# Designing an antibody against a Tumebacillus single-stranded DNA-binding protein

The target was a single-stranded DNA-binding protein from Tumebacillus, possibly just one domain of it. Its site combined strands and loops, with hydrophobic, polar and charged side chains. The binder was an antibody Fv, numbered here sequentially along each chain.

Target sequence: MNQTKVQVEGVLLSDPFPYNSFEEGQEIYLAKFCPNEPLKVLEGSHVQELFLHLGLKLPTGLTEGQRVSVVGALTERRMVTRSGKVSRSGVFQIIVEDLQPAKTE

Starting design: VH: EVQLVESGGGVVQPGGSLRLSCAASGFTLSSAKMHWVRQAPGKGLEWVSVILRALSYTYYADSVKGRFSISRDDSKNSLYLQMNSLRTEDTALYYCAKEGEYPLRGSPANIYYMGVWGQGTTVTVSS VL: QSVLTQPPSASGTPGQRVTISCSGSSSDIFYFRVNWYQQLPGTAPKLLIYSNNNRPSGVPDRFSGSKSGTSASLAISGLQSEDEADYYCAADFFFFEVVFGGGTKLTVL

The two are predicted to dock like this:
Amino acid sequence: MNQTKVQVEGVLLSDPFPYNSFEEGQEIYLAKFCPNEPLKVLEGSHVQELFLHLGLKLPTGLTEGQRVSVVGALTERRMVTRSGKVSRSGVFQIIVEDLQPAKTE
Amino acid sequence: EVQLVESGGGVVQPGGSLRLSCAASGFTLSSAKMHWVRQAPGKGLEWVSVILRALSYTYYADSVKGRFSISRDDSKNSLYLQMNSLRTEDTALYYCAKEGEYPLRGSPANIYYMGVWGQGTTVTVSS
Amino acid sequence: QSVLTQPPSASGTPGQRVTISCSGSSSDIFYFRVNWYQQLPGTAPKLLIYSNNNRPSGVPDRFSGSKSGTSASLAISGLQSEDEADYYCAADFFFFEVVFGGGTKLTVL
């Protein structure tokens, strides 16, 4: 079980959106996020984009294009793939513990 | 009134290039996600590409990745699709489409859909 | 070859109720909300239903959508000749990829 705490800045590539989670038994809220630098997720493996798990309640004030500073737990999550199948190895996400605006100007 | 007008289609040989244009009016192009969608003769709709509102991030269908490039010119309020290394299977009517939004109930988050479409421009790739 | 499967055709007579199904080749519809588009002959597609079951302004209430688990449906009650069109379901995967169903040609007899 991955419990790596991370603090990363980046940009939201989407508004928060609902995702019906089999594991949680209800809709959760996700957003796509692009860290300023590729984020190390495993030894020798980096990602340029990943999901933020924003929780069970829709957060306010978040929109596509917004720069943010994210503190949370880097974990794997089973997600539906582009082919329509659930990923067996999972994809990486940050379970958000704290999210703050990061001003570019 | 929001309108989208595509142009730049034509007949090319395999391996050739074309640049499609989509002139937007009634809104600021950079304020919305913009898509290209194509429809081969007698076939269904196939999503091709998107350009995001902020930072102009782009995504492509696997079938066109590495060959097509979506872009916009805010000074001309126009969207483009540069198509290189064209293949016969790229023959289609190409639409540009503006993403629209409706708020989720009890939430500021939006649901995305392609709310405004152009008339399309025809690309034929044949030898 | 669409990830979302629709019957290739459907038909009915004026006044009838017709349904058009949309299902994933796996459970993919379970995860995302479904939109429906109408394409009249020779025209661009138009949004018909968004977020499973909502009608945009200007769409008659005889059009309705529903989603149950891994399947979505478009229903047209009181069928009219102007409803003759192609109908597509679509899902917005991860907010930036769109997948269309294969389409259903509706014929009004």
């Amino acid at each position: 079980m991955n419990q790596t705490k991370v603090q990363v800045e980046g940009v939201l590539l989407s508004d928060p959106f609902p995702y019906n989670s089999f594991e949680e038994g209800q809709e959760i809220y996700l957003a796509k996020f692009c860290p300023n630098e590729p984020l190390k997720v495993l030894e020798g493996s980096h990602v340029q984009e990943l999901f933020l798990h924003l929780g069970l309640k829709l957060p306010t004030g978040l929109t596509e294009g917004q720069r943010v500073s994210v503190v949370g737990a880097l974990t794997e999550r089973r997600m539906v793939t582009r082919s329509g199948k659930v990923s067996r190895s999972g994809v990486f996400q940050i379970i958000v513990e704290d999210l703050q605006p990061a001003k570019t100007e | 009134e929001v309108q989208l007008v595509e142009s730049g289609g034509g007949v090319v040989q395999p391996g050739g290039s074309l640049r499609l244009s989509c002139a937007a009016s009634g809104f600021t192009l950079s304020s919305a996600k913009m898509h290209w969608v194509r429809q081969a003769p007698g076939k269904g709709l196939e999503w091709v590409s998107v350009i995001l509102r902020a930072l102009s991030y782009t995504y492509y269908a696997d079938s066109v990745k590495g060959r097509f490039s979506i872009s916009r010119d805010d000074s001309k309020n126009s969207l483009y699709l540069q198509m290189n290394s064209l293949r016969t299977e790229d023959t289609a009517l190409y639409y540009c489409a503006k993403e629209g939004e409706y708020p989720l109930r009890g939430s500021p988050a939006n649901i995305y859909y392609m709310g405004v479409w152009g008339q399309g421009t025809t690309v034929t790739v044949s030898s | 070859q669409s990830v979302l499967t629709q019957p290739p055709s459907a038909s009915g007579t004026p006044g009838q109720r017709v349904t058009i199904s949309c299902s994933g080749s796996s459970s993919d519809i379970f995860y995302f909300r479904v939109n429906w588009y109408q394409q009249l002959p020779g025209t661009a597609p138009k949004l018909l239903i968004y977020s499973n079951n909502n009608r945009p302004s200007g769409v008659p209430d005889r059009f309705s959508g529903s989603k149950s688990g891994t399947s979505a449906s478009l229903a047209i009650s009181g069928l009219q000749s102007e409803d003759e069109a192609d109908y597509y379901c679509a899902a917005d995967f991860f907010f930036f990829e769109v997948v269309f169903g294969g389409g259903t040609k509706l014929t009004v007899l």

Nothing was measured in a laboratory: all structures and outcomes were computed. Each step altered the best design so far and was compared with it, and only improvements were carried forward.

## Step 1: heavy-chain L52Y and Y57Q

For the heavy-chain L52Y and Y57Q variant, predicted affinity improved, and both changes were kept. In CDR-H2, Leu52 had packed against target Leu13 and Glu64, whereas Tyr52 met only Glu64. Gln57 merely grazed target Leu13, on which Tyr57 had rested. This reduced packing did not explain the gain.

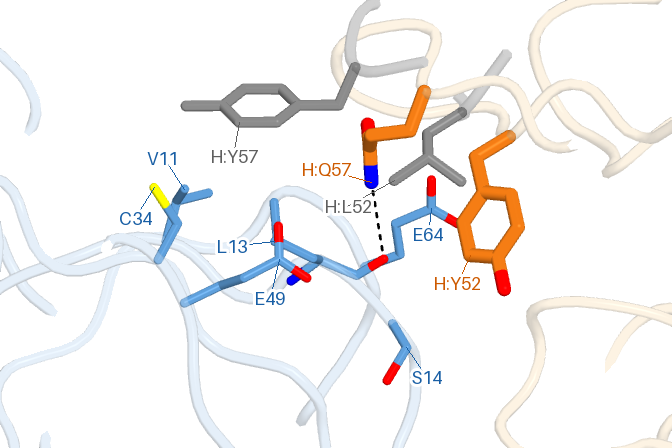
Heavy-chain L52Y and Y57Q near target Leu13 and Glu64, with old side chains gray, new ones orange and target residues blue. Only one of the repeated predictions is pictured each time, with dashes for its possible hydrogen bonds; the text goes by what most predictions agree on, which may be fewer bonds.

## Step 2: heavy-chain Q57N and light-chain Y31W

With heavy-chain Q57N and light-chain Y31W, modelled binding was far weaker. Gln57 had only brushed target Leu13, but Tyr31 in CDR-L1 had packed on target Tyr19 and Val80 and made a backbone-to-backbone hydrogen bond with Asn20. The variant could not be placed reliably. Tryptophan may have been too bulky, though neither change was tried alone.

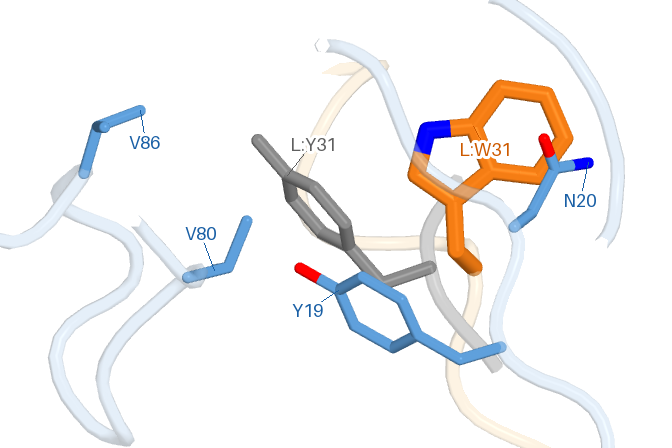
Light-chain Y31W beside target Tyr19, Asn20 and Val80.

## Step 3: light-chain F30H and F93R

The light-chain F30H and F93R variant was predicted to perform far worse than the best design so far. Phe30 had lain against target Asn20 and Phe22, and Phe93 in CDR-L3 against target Arg82. No dependable pose emerged. Histidine offered less hydrophobic surface, and the new arginine may have repelled Arg82.

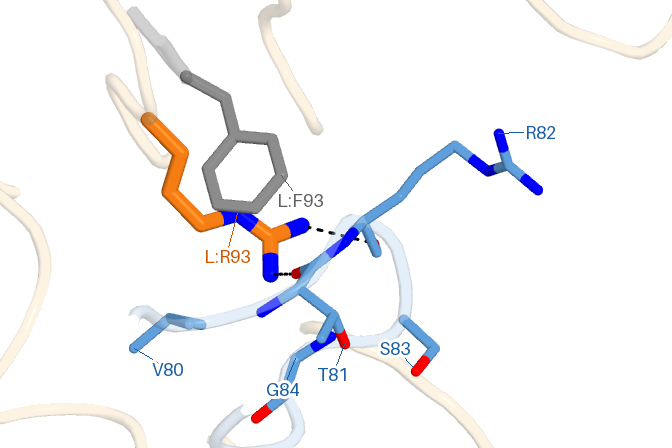
Light-chain F93R near target Thr81 and Arg82.

## Step 4: heavy-chain L55I and Y59T, light-chain F30G

For heavy-chain L55I and Y59T with light-chain F30G, computed affinity declined. The antibody adopted another pose, with Ile55 on target His46, Val47 and Gln48, whereas Leu55 had met Val11. Position 59 made no stable contact either way. Gly30 lost the packing and the backbone hydrogen bond to target Asn20, possibly releasing an anchor.

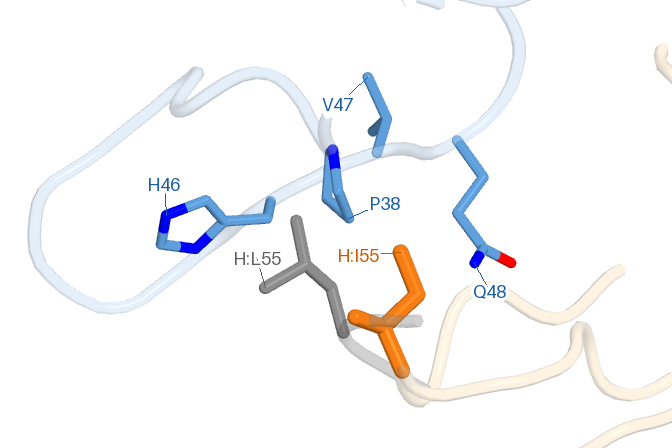
Heavy-chain L55I in superposed designs, with target His46, Val47 and Gln48.

## Step 5: heavy-chain P108M, light-chain F30H and F95A

Combining heavy-chain P108M with light-chain F30H and F95A gave much weaker predicted binding. Pro108 in CDR-H3 had hardly reached target Leu58, while Phe95 had packed on target Ser14 and Phe17. The variant's position was uncertain. Losing two phenylalanines from the interface was a plausible cause.

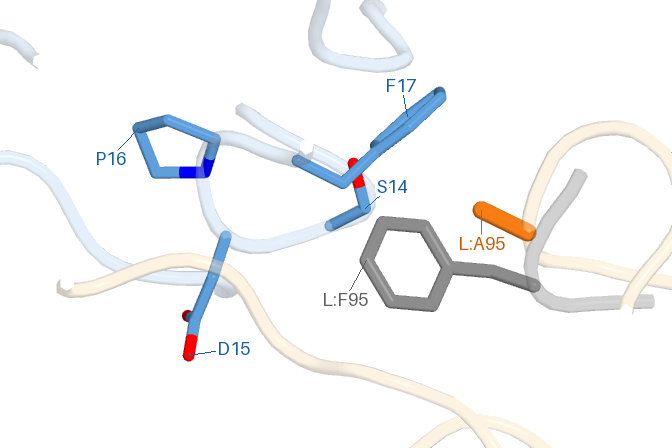
Light-chain F95A near target Ser14 and Phe17.

## Step 6: heavy-chain Y112R and light-chain D28N

The heavy-chain Y112R and light-chain D28N variant was predicted to perform far better, and became the best design so far. Position 112 in CDR-H3 held no persistent contact before or after, and Asn28 lost the faint touch of Asp28 on target Val80 and Gly84. Contacts therefore did not account for the gain. Both changes made the antibody more positive, which perhaps suited the site's acidic residues.

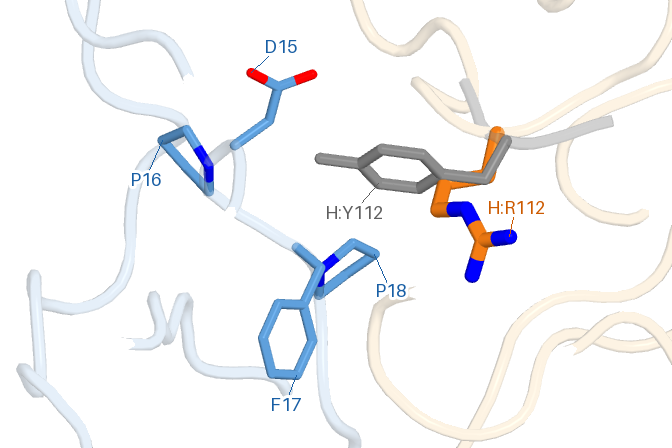
Heavy-chain Y112R near target Asp15, Phe17 and Pro18.

## Step 7: heavy-chain R105P and light-chain F30A

For heavy-chain R105P with light-chain F30A, predicted affinity fell sharply. The antibody docked differently, and Ala30 kept none of the contacts of Phe30 with target Asn20 and Phe22. Neither residue at 105 steadily engaged the target, but proline restricts the backbone and could have reshaped CDR-H3.

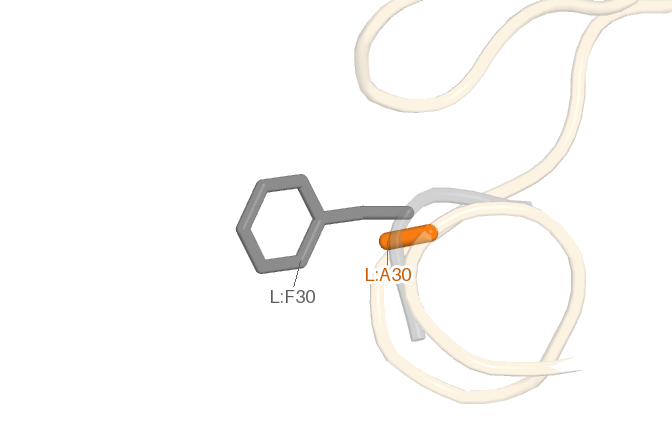
Light-chain F30A in superposed designs, with no target residue near enough to draw.

## Step 8: heavy-chain S107G, light-chain S26Y and E97Y

With heavy-chain S107G and light-chain S26Y and E97Y, modelled binding was weaker. Gly107 lost a marginal contact with target Leu58, and Tyr26 lost the packing of Ser26 on target Gly84. Tyr97 rested on target Arg82 but could not replace the salt bridge of Glu97. Light-chain Phe93 also left target Thr81 and Arg82, suggesting a looser hold on that loop.

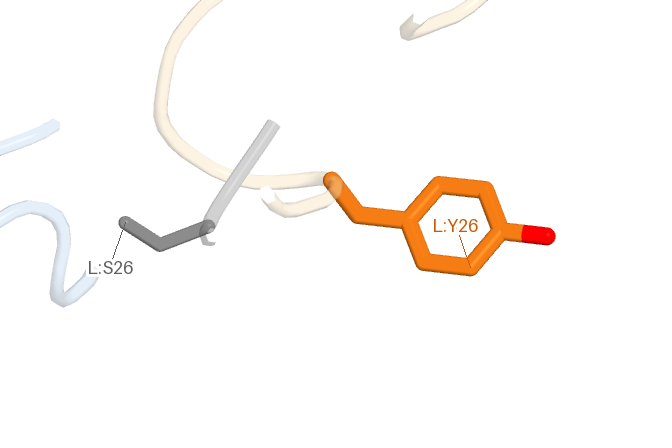
Light-chain S26Y in superposed designs, with no target residue within drawing range.

## Step 9: heavy-chain Q57V and light-chain F93D

The heavy-chain Q57V and light-chain F93D variant fared far worse in the prediction. Gln57 had been packing on target Leu13, and Phe93 on target Thr81 and Arg82. In a new pose, Val57 met target His46 and Val47, and the backbone of Asp93 bonded to target Lys32. Aspartate might have been expected to pair with Arg82, but no such bridge appeared.

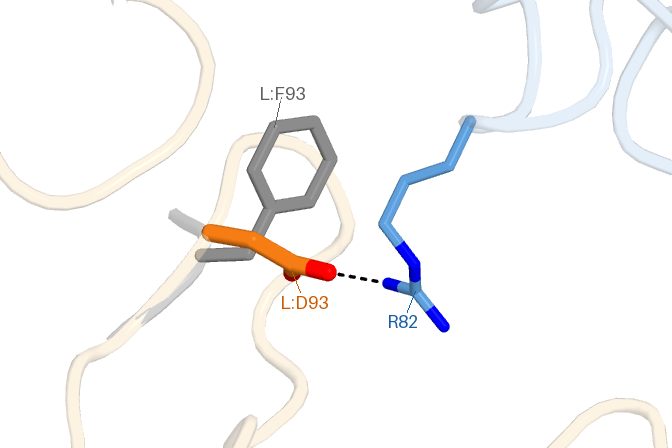
Light-chain F93D in superposed designs, with target Arg82.

## Step 10: heavy-chain K33Y and light-chain F32Y

For heavy-chain K33Y with light-chain F32Y, computed affinity dropped. In CDR-H1, Tyr33 traded a salt bridge with target Asp15 for packing on it and hydrogen bonds to its backbone and to Glu64. Light-chain Tyr32 stayed on target Tyr19 but swapped packing on Val80 for a bond to its backbone. The new hydrogen bonds apparently did not repay what was lost.

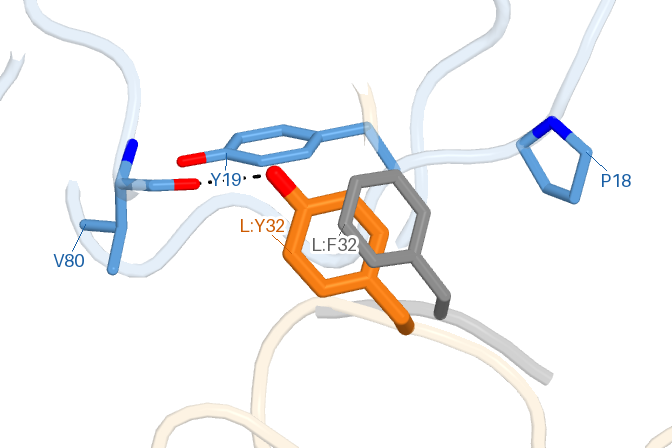
Light-chain F32Y beside target Pro18, Tyr19 and Val80.

## Step 11: light-chain F32V and E97Q

With light-chain F32V and E97Q, predicted binding was far weaker. Val32 lost the packing on target Tyr19 and Val80, and neutral Gln97 lost the salt bridge to target Arg82. The pose shifted, and light-chain Arg33 no longer bonded to target Tyr29. Valine was probably too short to replace the ring, although the lost charge could have mattered as much.

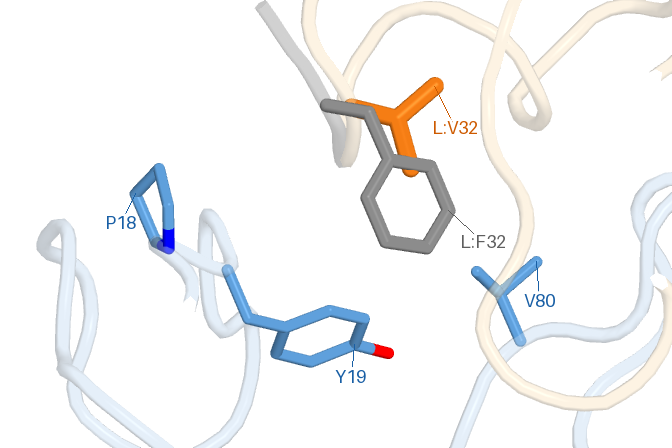
Light-chain F32V near target Tyr19 and Val80.

## Step 12: heavy-chain R53Q and Y102P

The heavy-chain R53Q and Y102P variant was predicted to perform much worse. Arg53 had formed a salt bridge with target Asp15 and a backbone hydrogen bond to Glu64; Gln53 instead bonded to target Gln48 in another pose. Position 102 had no lasting contact in either design. Losing the charge may have unseated CDR-H2, or proline may have distorted CDR-H3.

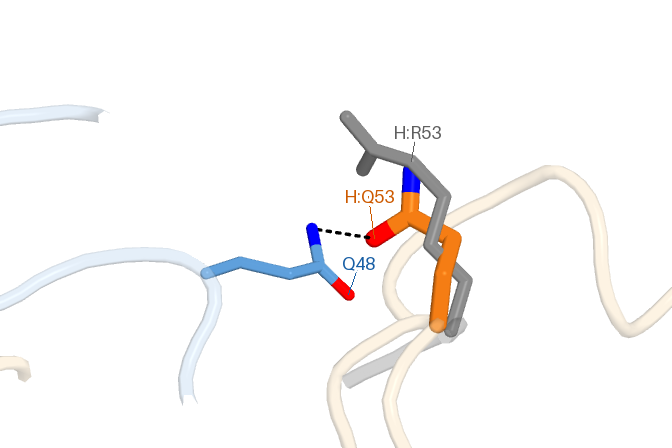
Heavy-chain R53Q in superposed designs, with target Gln48.

## Step 13: light-chain F30N and F32L

For light-chain F30N and F32L, modelled affinity declined steeply, and no trustworthy pose remained. The two rings had covered target Asn20, Phe22, Tyr19 and Val80. Polar asparagine and nonaromatic leucine presumably matched this largely hydrophobic surface less well.

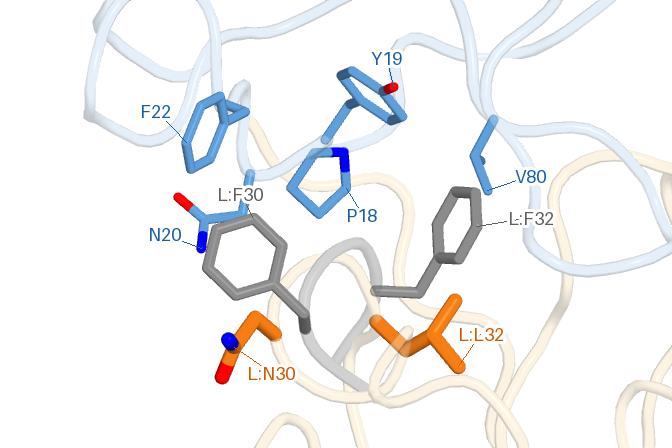
Light-chain F30N and F32L overlaid on the earlier pose, near target Tyr19, Asn20, Phe22 and Val80.

## Step 14: heavy-chain Y52W and Y102N

With heavy-chain Y52W and Y102N, computed binding was far weaker. Tyr52 had packed on target Glu64, while Tyr102 had no regular target partner. The variant could not be positioned with confidence. Tryptophan may have crowded the interface, or CDR-H3 may have needed a ring at 102 for its own structure.

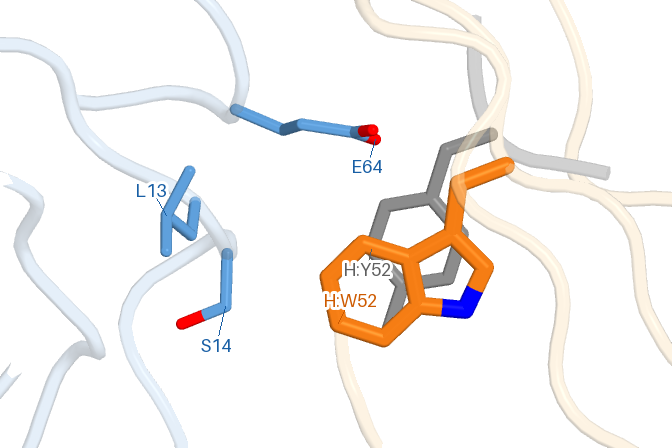
Heavy-chain Y52W near target Leu13, Ser14 and Glu64.

## Step 15: heavy-chain A54V and Y102F, light-chain Y31S

The variant with heavy-chain A54V and Y102F and light-chain Y31S performed better in the prediction, and all three changes were kept. Val54 retained the backbone bond to target Glu64 while its packing moved from Glu64 to Gly65. Phe102, like tyrosine, made no stable contact. Ser31 gave up target Val80 but kept Tyr19 and the backbone bond to Asn20, so a ring appeared dispensable there.

The pose shifted: light-chain Ser27 and Phe94 gained contacts with target Arg82, while heavy-chain Lys33 lost its bridge to Asp15 and light-chain Phe32 left Val80. No single change could be credited.

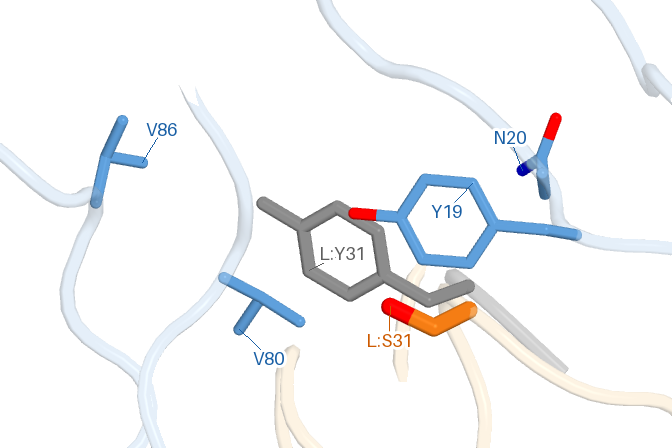
Light-chain Y31S beside target Tyr19, Asn20 and Val80.

## Step 16: heavy-chain S56G and light-chain F30A

For heavy-chain S56G with light-chain F30A, predicted affinity declined. Gly56, like serine, only skimmed target Glu64. Ala30 preserved the backbone bond to target Asn20 but lost the packing on Asn20 and Phe22, suggesting that the ring contributed something the backbone could not.

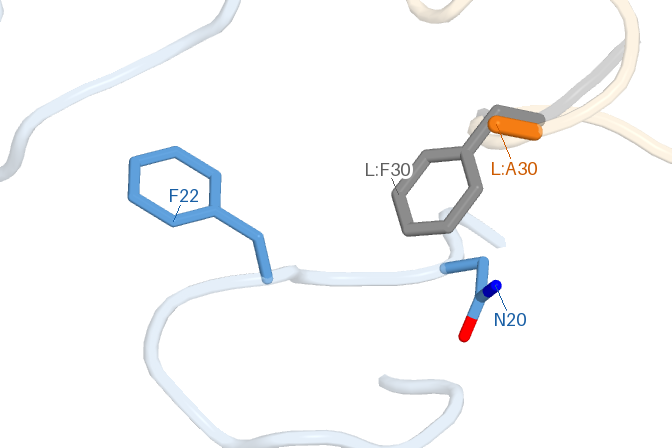
Light-chain F30A near target Asn20 and Phe22.

## Step 17: heavy-chain A109L and light-chain F95N

With heavy-chain A109L and light-chain F95N, modelled binding was weaker. Leu109 reached target Tyr29 and Leu58, where alanine had made no stable contact. However, Phe95 had by now settled among target Phe17, Tyr19, Phe51 and Met79, and Asn95 held none of them. Vacating that hydrophobic patch probably outweighed the new packing.

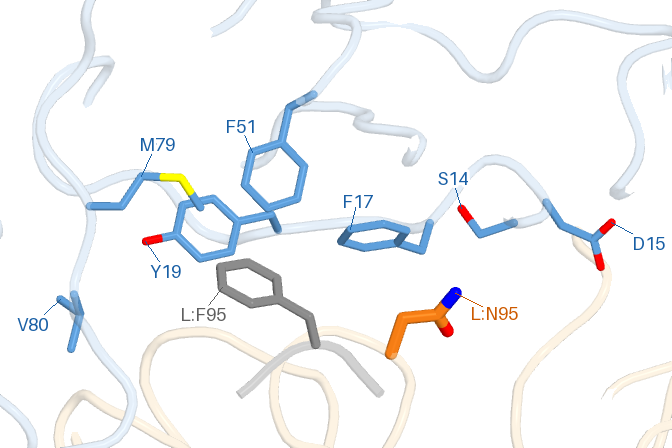
Light-chain F95N near target Phe17, Tyr19, Phe51 and Met79.

## The final design

The best design overall came from step 15. It carried heavy-chain L52Y, A54V, Y57Q, Y102F and Y112R and light-chain D28N and Y31S. Its interface was modelled confidently, with predicted binding far stronger than at the start.

Final design: VH: EVQLVESGGGVVQPGGSLRLSCAASGFTLSSAKMHWVRQAPGKGLEWVSVIYRVLSQTYYADSVKGRFSISRDDSKNSLYLQMNSLRTEDTALYYCAKEGEFPLRGSPANIRYMGVWGQGTTVTVSS VL: QSVLTQPPSASGTPGQRVTISCSGSSSNIFSFRVNWYQQLPGTAPKLLIYSNNNRPSGVPDRFSGSKSGTSASLAISGLQSEDEADYYCAADFFFFEVVFGGGTKLTVL

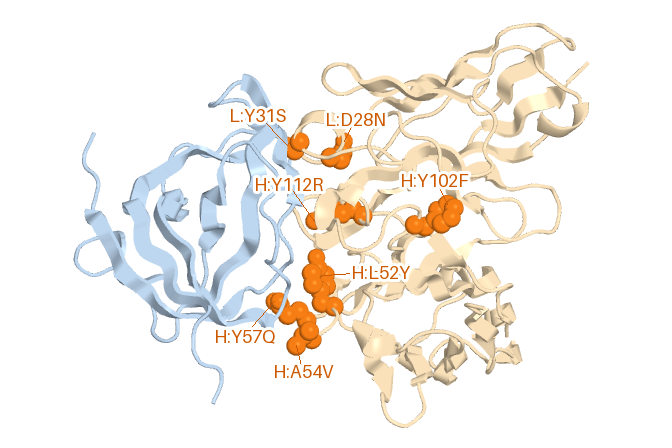
The whole final complex, with the target pale blue, the binder pale orange and side chains that differ from the start as orange spheres.

## What the predictions favored

Because changes always came in groups, these preferences remained inferences. The predictions favored light-chain phenylalanines: Phe30 on target Asn20 and Phe22, Phe32 on Tyr19, Phe93 on Arg82, and Phe95 in the patch around Phe17. Small serine sufficed at light-chain 31, where the backbone bonded to target Asn20.

They also favored complementary charges, with light-chain Glu97 facing target Arg82 and heavy-chain Arg53 facing Asp15. In the heavy chain, Tyr52, Val54, Leu55 and Gln57 covered target Val11, Leu13, Glu64 and Gly65. Arg112 finally rested on target Phe17, and had arrived with light-chain Asn28 in the largest predicted gain.

The changes to avoid were those that accompanied predicted losses: replacing those four phenylalanines, neutralizing heavy-chain Arg53 or light-chain Glu97, placing tryptophan at heavy-chain 52 or light-chain 31, and putting proline at heavy-chain 102 or 105.